Designing a nanobody against RaiA

The target was the ribosome-associated translation inhibitor RaiA from a Gemmatimonadota bacterium.

Target sequence: MKVEIVARHCELDDALREKAESIVDRWPRYDSSASHARLAFDVQGSSHTVDAQVWRDRHEPVAAKGEGGDFRAALDEVDERIRRILRKDKQKRSKHQTEPADFPG

Starting nanobody, numbered sequentially along the chain: QVQLQESGGGLVQPGGSLRLSCAASGSISSIFAMGWYRQAPGKQREPVAISFRGEVMWYAEPVKGRFTISRDNAQNKVYLQMNSLKPEDTAVYYCWLQESDESPRSWGQGTQVTVSS

A model of the two together, with the target as the first chain:
């Protein structure tokens, strides 16, 4: 799986970059259509954020944001949210594939 | 409550261009994503283009290279520039806005685009 890592107002050490890449490589286990991800790391004061966007073959992308007191915490939160979104969306698509989940009737 | 209003739809010949506009108003705390869906007669609704936080753009394969999403953050508007239009692009186009990654999307009423000789 391809990953793009962007750092804004910060620098990422090798260990954090390796952790991020390892997390992203596990996401296709939850939805095998996942093909490319972008992670944007940012810090404002003590608030650390990671924005994740995941592109999928033949499906709209998914996205989530994690926040914490350091980047490891923010990264762990965004991983949990992406895994939950990918799992839920794949299950819904395999059983009831007629319209987006939150599209009004 | 966020309210969305689309404009810019109409009748155009194949090969022509249209620019759709979507204005967001009401109490908006933040904008995580905005985008466009379309529904052709007798077909399922499908995603067209997405802008995540104004930085990341995604396009469905049938429209890549022909459609461009853009955003005016100062006015809370999103645009869909549609070039090289084909009869297959005929649909009602809906804009949507999402305030956070777990919020439901707010939807507009839709604007008709018809590509026909």
């Amino acid at each position: 799986m391809k990953v793009e890592i962007v750092a804004r107002h910060c620098e990422l050490d090798d260990a954090l970059r390796e952790k991020a890449e390892s997390i992203v490589d596990r996401w296709p286990r939850y939805d095998s259509s996942a093909s490319h991800a972008r992670l944007a790391f940012d810090v404002q004061g003590s608030s650390h954020t990671v924005d994740a966007q995941v592109w999928r073959d033949r499906h709209e992308p998914v996205a989530a944001k994690g926040e914490g007191g350091d980047f490891r915490a923010a990264l762990d939160e965004v991983d949990e949210r992406i895994r939950r979104i990918l799992r839920k969306d794949k299950q819904k698509r395999s059983k009831h594939q007629t319209e987006p989940a939150d599209f009004p009737g | 409550q966020v309210q969305l209003q689309e404009s810019g739809g109409g009748l155009v010949q194949p090969g022509g261009s249209l620019r759709l506009s979507c204005a967001a108003s009401g109490s908006i705390s933040s904008i995580f994503a905005m985008g466009w869906y379309r529904q052709a007669p007798g077909k399922q609704r499908e995603p067209v283009a997405i802008s995540f936080r104004g930085e990341v753009m995604w396009y469905a394969e049938p429209v890549k290279g022909r459609f461009t999403i853009s955003r005016d953050n100062a006015q809370n508007k999103v645009y869909l520039q549609m070039n090289s239009l084909k009869p297959e692009d005929t649909a009602v186009y809906y804009c949507w806005l999402q305030e956070s990654d777990e919020s439901p999307r707010s939807w507009g009423q839709g604007t008709q685009v018809t590509v026909s000789s």

All structures and binding effects described here were computed, not measured.

Trial 1 put glycine in place of the binder's Asp101, a CDR3 residue that touched target Ala64, hydrogen-bonded to the Lys65 backbone and formed a salt bridge with Arg81. Predicted affinity decreased, and the starting design remained the baseline. No reliable binding pose emerged, perhaps because this design depended on contacts that glycine could not supply.

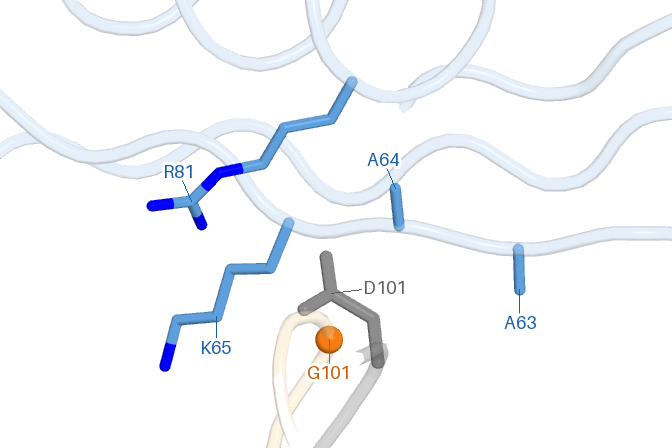
Glycine in place of Asp101 near target Ala64, Lys65 and Arg81, with the old side chain gray, the new residue orange and the target blue. Dashes in these pictures mark polar contacts in a single prediction; some don't hold up in repeat predictions, and the text doesn't count them.

Trial 2 placed tyrosine at the same position, again removing the salt bridge to target Arg81. Predicted affinity was essentially unchanged, and the baseline stood. Tyrosine lay against Ala64 and Arg81 and hydrogen-bonded to the latter, plausibly making up for the lost charge pair.

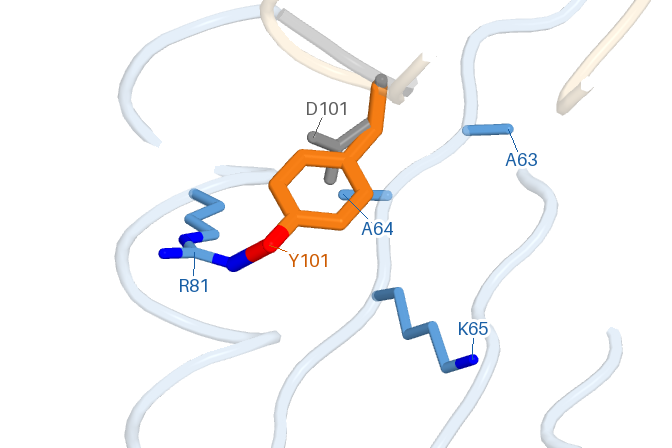
Tyrosine in place of Asp101, with target Ala63, Ala64, Lys65 and Arg81.

Trial 3 put arginine in place of Ile50, a CDR2 residue resting against target Glu60 and Pro61. The variant was expected to be a weaker binder and was dropped. Its placement was uncertain; despite the nearby glutamate, a long, charged side chain may have fitted poorly where a compact, nonpolar one had sat.

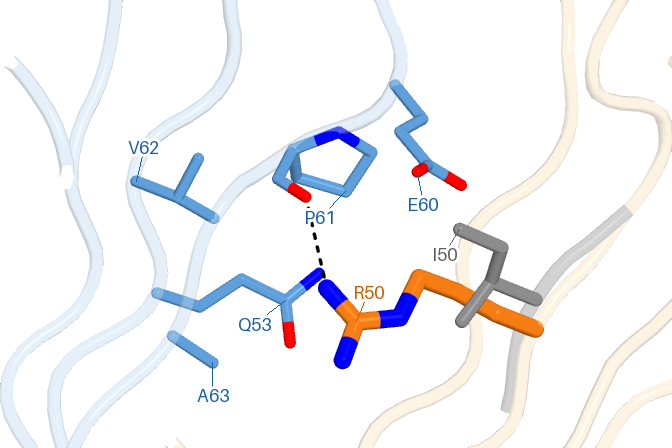
Arginine in place of Ile50, with target Gln53, Glu60, Pro61 and Ala63.

Trial 4 put threonine in place of Arg105, the CDR3 residue that formed a salt bridge with target Glu60. Predicted affinity fell, so arginine stayed. No dependable pose was found, and the short, neutral threonine could not have reproduced the charge pair.

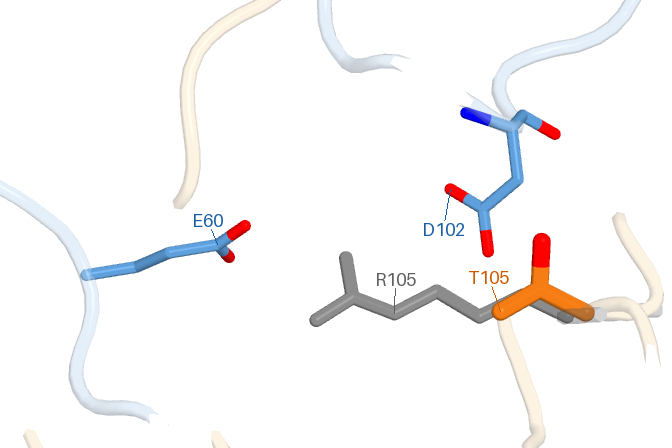
Threonine in place of Arg105, overlaid on the baseline pose with target Glu60 and Asp102.

Trial 5 offered histidine in place of Arg105 as a partner for target Glu60. This variant was expected to bind more weakly and was set aside. It had no settled pose either. Histidine is shorter than arginine and mostly uncharged at neutral pH, which probably made it a poor substitute.

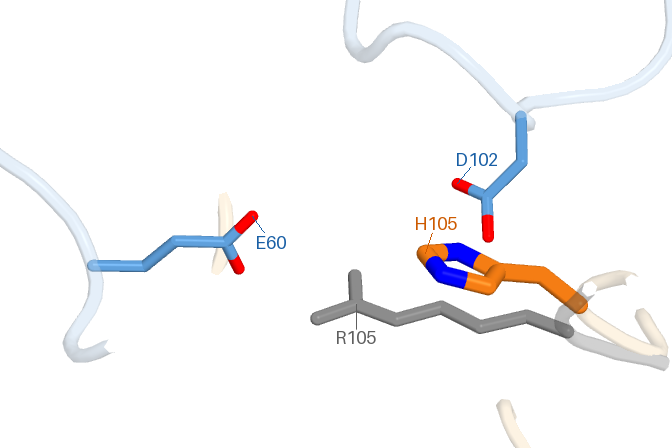
Histidine in place of Arg105, overlaid on the baseline pose with target Glu60 and Asp102.

Trial 6 introduced tryptophan in place of Arg105, setting a large ring system where the bridge to target Glu60 had been. Predicted affinity decreased, leaving the baseline unchanged. The complex was again poorly defined, suggesting that bulk could not stand in for charge.

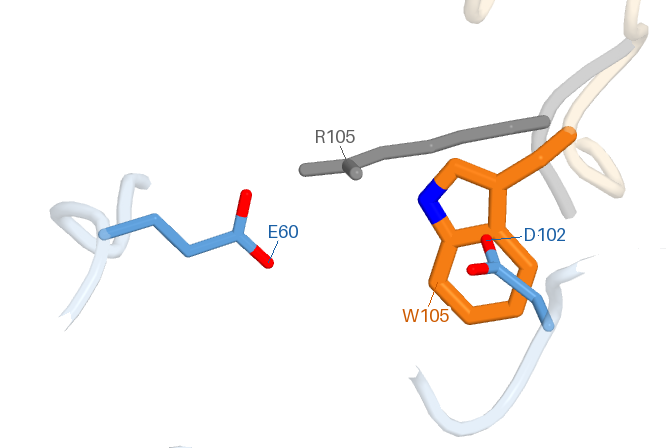
Tryptophan in place of Arg105, overlaid on the baseline pose with target Glu60 and Asp102.

Trial 7 put glutamine in place of Arg105, giving target Glu60 a neutral hydrogen-bond donor as its neighbor. A weaker binder was predicted, and the mutation was discarded. The pose remained unresolved. All four replacements lacked a firm positive charge, which pointed to the salt bridge as the important feature.

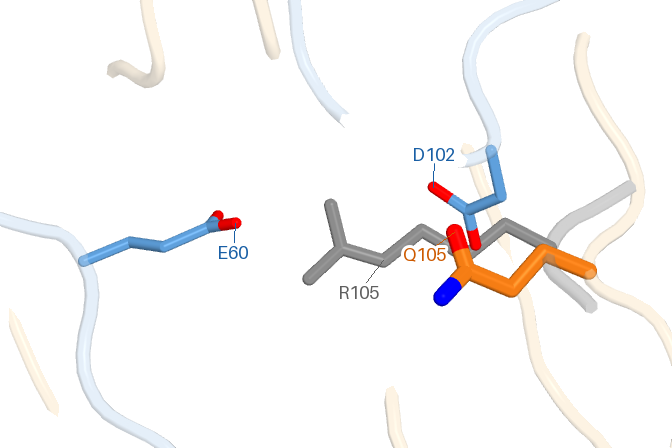
Glutamine in place of Arg105, overlaid on the baseline pose with target Glu60 and Asp102.

Trial 8 put aspartate in place of Ser30, a CDR1 residue with no persistent target contact. Predicted affinity increased, and this design became the baseline. Asp30 made no lasting contact either, although binder Glu102 now packed against target Arg81. The contacts did not clearly explain the gain; longer-range attraction to basic target residues was one possibility.

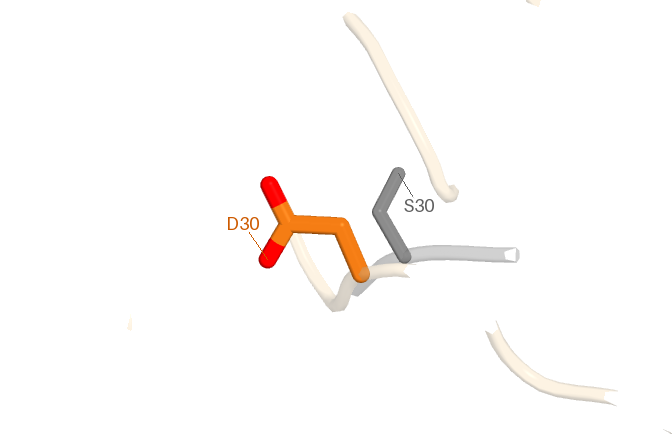
Aspartate in place of Ser30, with no target residue close enough to be drawn.

Trial 9 returned to glycine in place of Asp101, now with Asp30 present. The old residue still contacted target Ala64, Lys65 and Arg81. This time the variant was expected to be a stronger binder, and it was carried forward. Gly101 had no regular contact with the target, while binder Tyr37 gained packing against Glu60 and Val56 lost it against Gln53. Asp30 may have supplied enough negative charge to make Asp101 dispensable, letting the loop benefit from glycine's flexibility. The same mutation had thus given opposite results in backgrounds one residue apart.

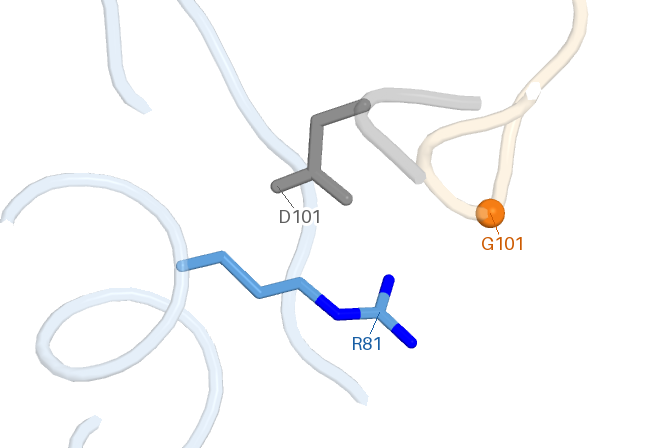
Glycine in place of Asp101 near target Arg81, with the earlier binder overlaid on the new pose.

Trial 10 retested glutamine in place of Arg105. In this baseline the arginine paired with target Glu60, touched target Asp102 and made a backbone hydrogen bond to it. Predicted affinity decreased sharply, and Arg105 was retained. No credible pose was obtained, so the need for a positive charge between these acidic residues appeared to persist.

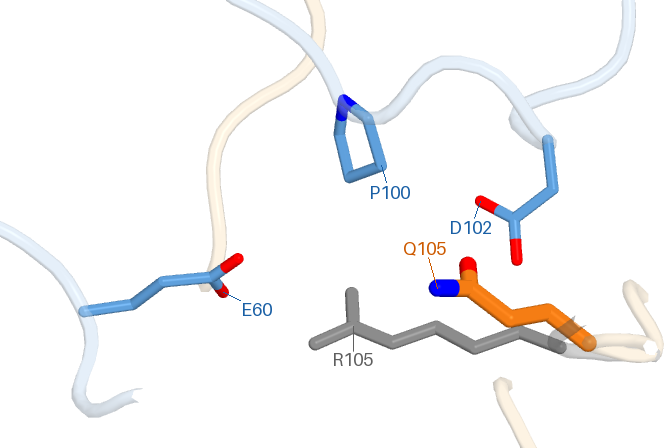
Glutamine in place of Arg105, overlaid on the baseline pose with target Glu60, Pro100 and Asp102.

Trial 11 put leucine in place of Phe32, a CDR1 residue lying against target Asp51, Ala63 and Ala64. The variant was expected to be a stronger binder and became the baseline. Leucine touched Ala64 and Lys65. Binder Gln98 gained a hydrogen bond to the Ala63 backbone, and the backbone of binder Ser100 gained one to Arg81, although Tyr37 lost some packing and Arg45 lost a salt bridge to target Glu99. The smaller nonpolar side chain may have let CDR3 settle closer to the target.

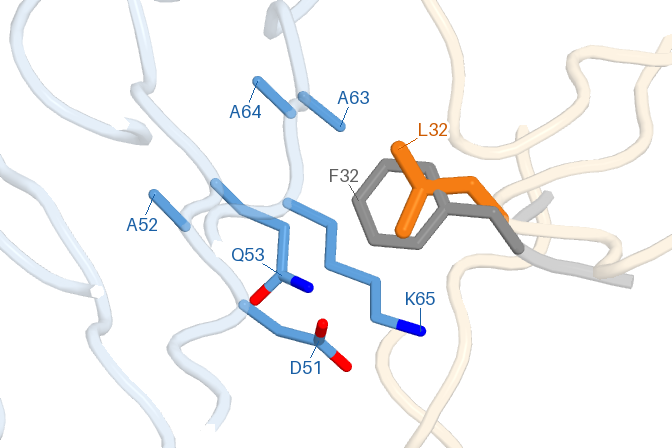
Leucine in place of Phe32, with target Asp51, Ala63, Ala64 and Lys65.

Trial 12 put aspartate in place of the binder's Glu102, which formed salt bridges from CDR3 to Arg81 and Arg84 on a target helix. Predicted affinity rose, and the mutation was kept. Both bridges survived. Binder Tyr37 and Tyr94 gained packing against target Glu60 and Phe103, respectively, while Ile50 lost its contact with Glu60. A side chain shorter by one methylene group probably suited the spacing better.

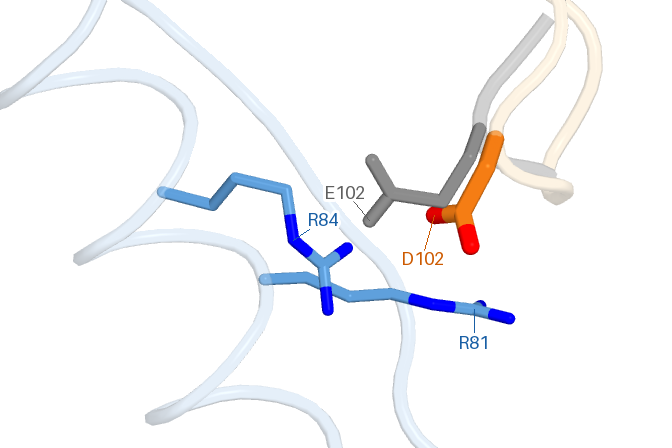
Aspartate in place of Glu102, with target Arg81 and Arg84.

Trial 13 put histidine in place of the binder's Pro104, a CDR3 residue that only grazed target Asp102. Predicted affinity decreased, so proline stayed. Histidine found no stable contact, Arg105 lost its salt bridge to target Glu60, and Leu32 and Tyr37 lost packing, although Ile50 regained Glu60. The rigid proline may have held the loop in a shape that positioned the neighboring arginine.

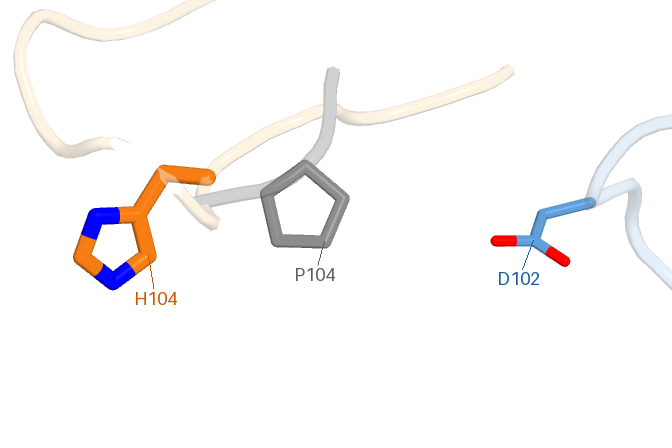
Histidine in place of Pro104, with target Asp102.

Trial 14 put tyrosine in place of Leu32, which in this baseline rested on target Ala63 and Ala64. The variant was expected to be a much weaker binder and was rejected. Yet tyrosine kept both contacts, reached Asp51, and hydrogen-bonded to Gln53 and the backbones of Ala52 and Ala64. Meanwhile, binder Gln98 lost its hydrogen bond to Ala63, and Ser100 lost contact with Lys65. As with phenylalanine, an aromatic ring may have kept CDR3 from seating well. More contacts at the mutated residue did not mean a better interface.

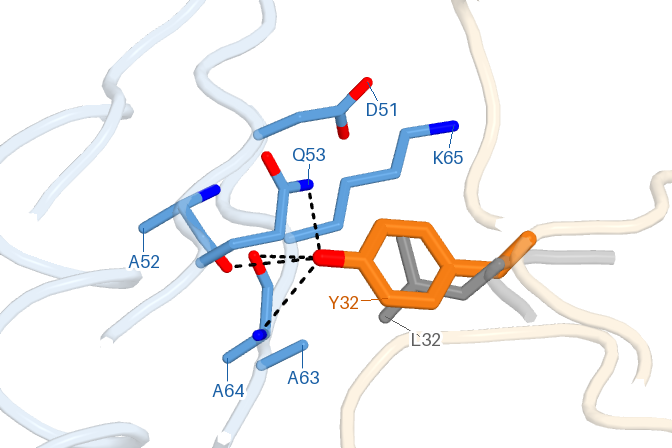
Tyrosine in place of Leu32, with target Asp51, Ala52, Gln53, Ala63 and Ala64.

Trial 15 put asparagine in place of Trp58, a CDR2 residue covering target Glu60 and Pro61. Predicted affinity dropped steeply, and the baseline held. The variant could not be placed with confidence. Aromatic rings pack well against proline, and the small, polar asparagine presumably offered too little surface.

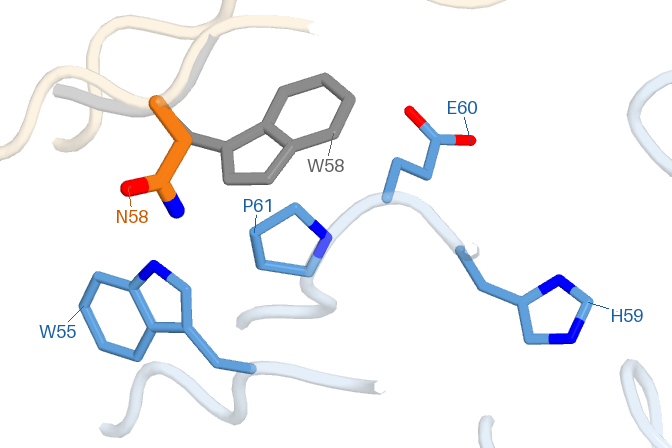
Asparagine in place of Trp58, overlaid on the baseline pose with target Trp55, His59, Glu60 and Pro61.

Trial 16 put serine in place of Gly54, a CDR2 residue in marginal contact with target Arg8 and Arg38. A weaker binder was predicted, and glycine remained. Serine hydrogen-bonded to Arg8, but the bridge from Arg105 to target Glu60 disappeared, along with some packing by Leu32 and Tyr37. Even a small side chain may have altered the loop or tilted the binder enough to disturb distant contacts.

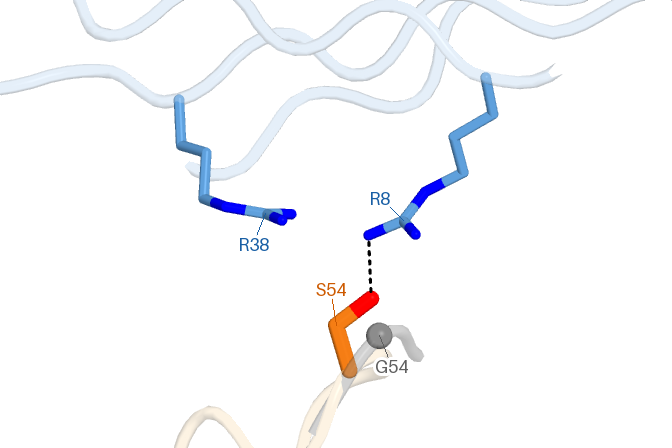
Serine in place of Gly54, with target Arg8 and Arg38.

Trial 17 put asparagine in place of the binder's Asp102, the partner of target Arg81 and Arg84. Predicted affinity stayed about level, and aspartate was retained. A hydrogen bond to Arg84 replaced both salt bridges. Together with trial 12, this suggested that a short, polar side chain mattered more here than the charge itself.

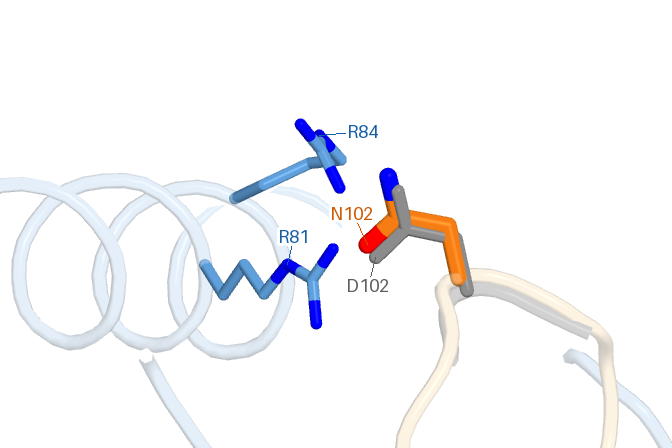
Asparagine in place of binder Asp102, with target Arg81 and Arg84.

The best design came from trial 12 and carried Asp30, Leu32, Gly101 and Asp102. It was expected to be a much stronger binder than the starting nanobody, and its interface was modelled with confidence. In that model Asp30 formed a salt bridge with target Lys65, a contact not evident when the mutation was introduced.

Final sequence: QVQLQESGGGLVQPGGSLRLSCAASGSISDILAMGWYRQAPGKQREPVAISFRGEVMWYAEPVKGRFTISRDNAQNKVYLQMNSLKPEDTAVYYCWLQESGDSPRSWGQGTQVTVSS

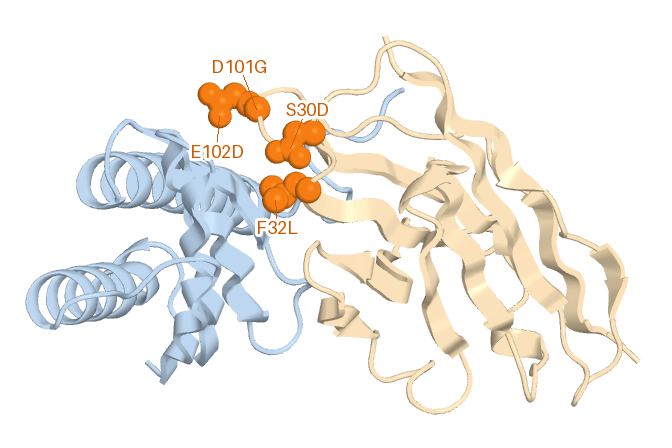
The final complex, with the target pale blue, the binder pale orange and the side chains that differ from the start as orange spheres.

Overall, the predictions favored a binder that met the target's Glu60 and Pro61 with arginine at position 105 and a broad aromatic ring at 58. They favored a medium-sized aliphatic residue at 32 against Ala63 and Ala64, aspartate at 30 near Lys65, and a short aspartate or asparagine at 102 facing Arg81 and Arg84. Glycine at 101 was preferred only once Asp30 was present. Further contacts, untested by mutation, came from binder Tyr37 at target Glu60, Phe52 at Pro61, Arg53 at Asp51, and Arg45, Tyr94 and Trp107 around Phe103.

The predictions disfavored neutral residues at binder position 105, aromatic rings at 32, arginine at 50 and a small polar residue at 58. They also favored keeping Gly54 and Pro104, which made little contact themselves but appeared to support the contacts around them.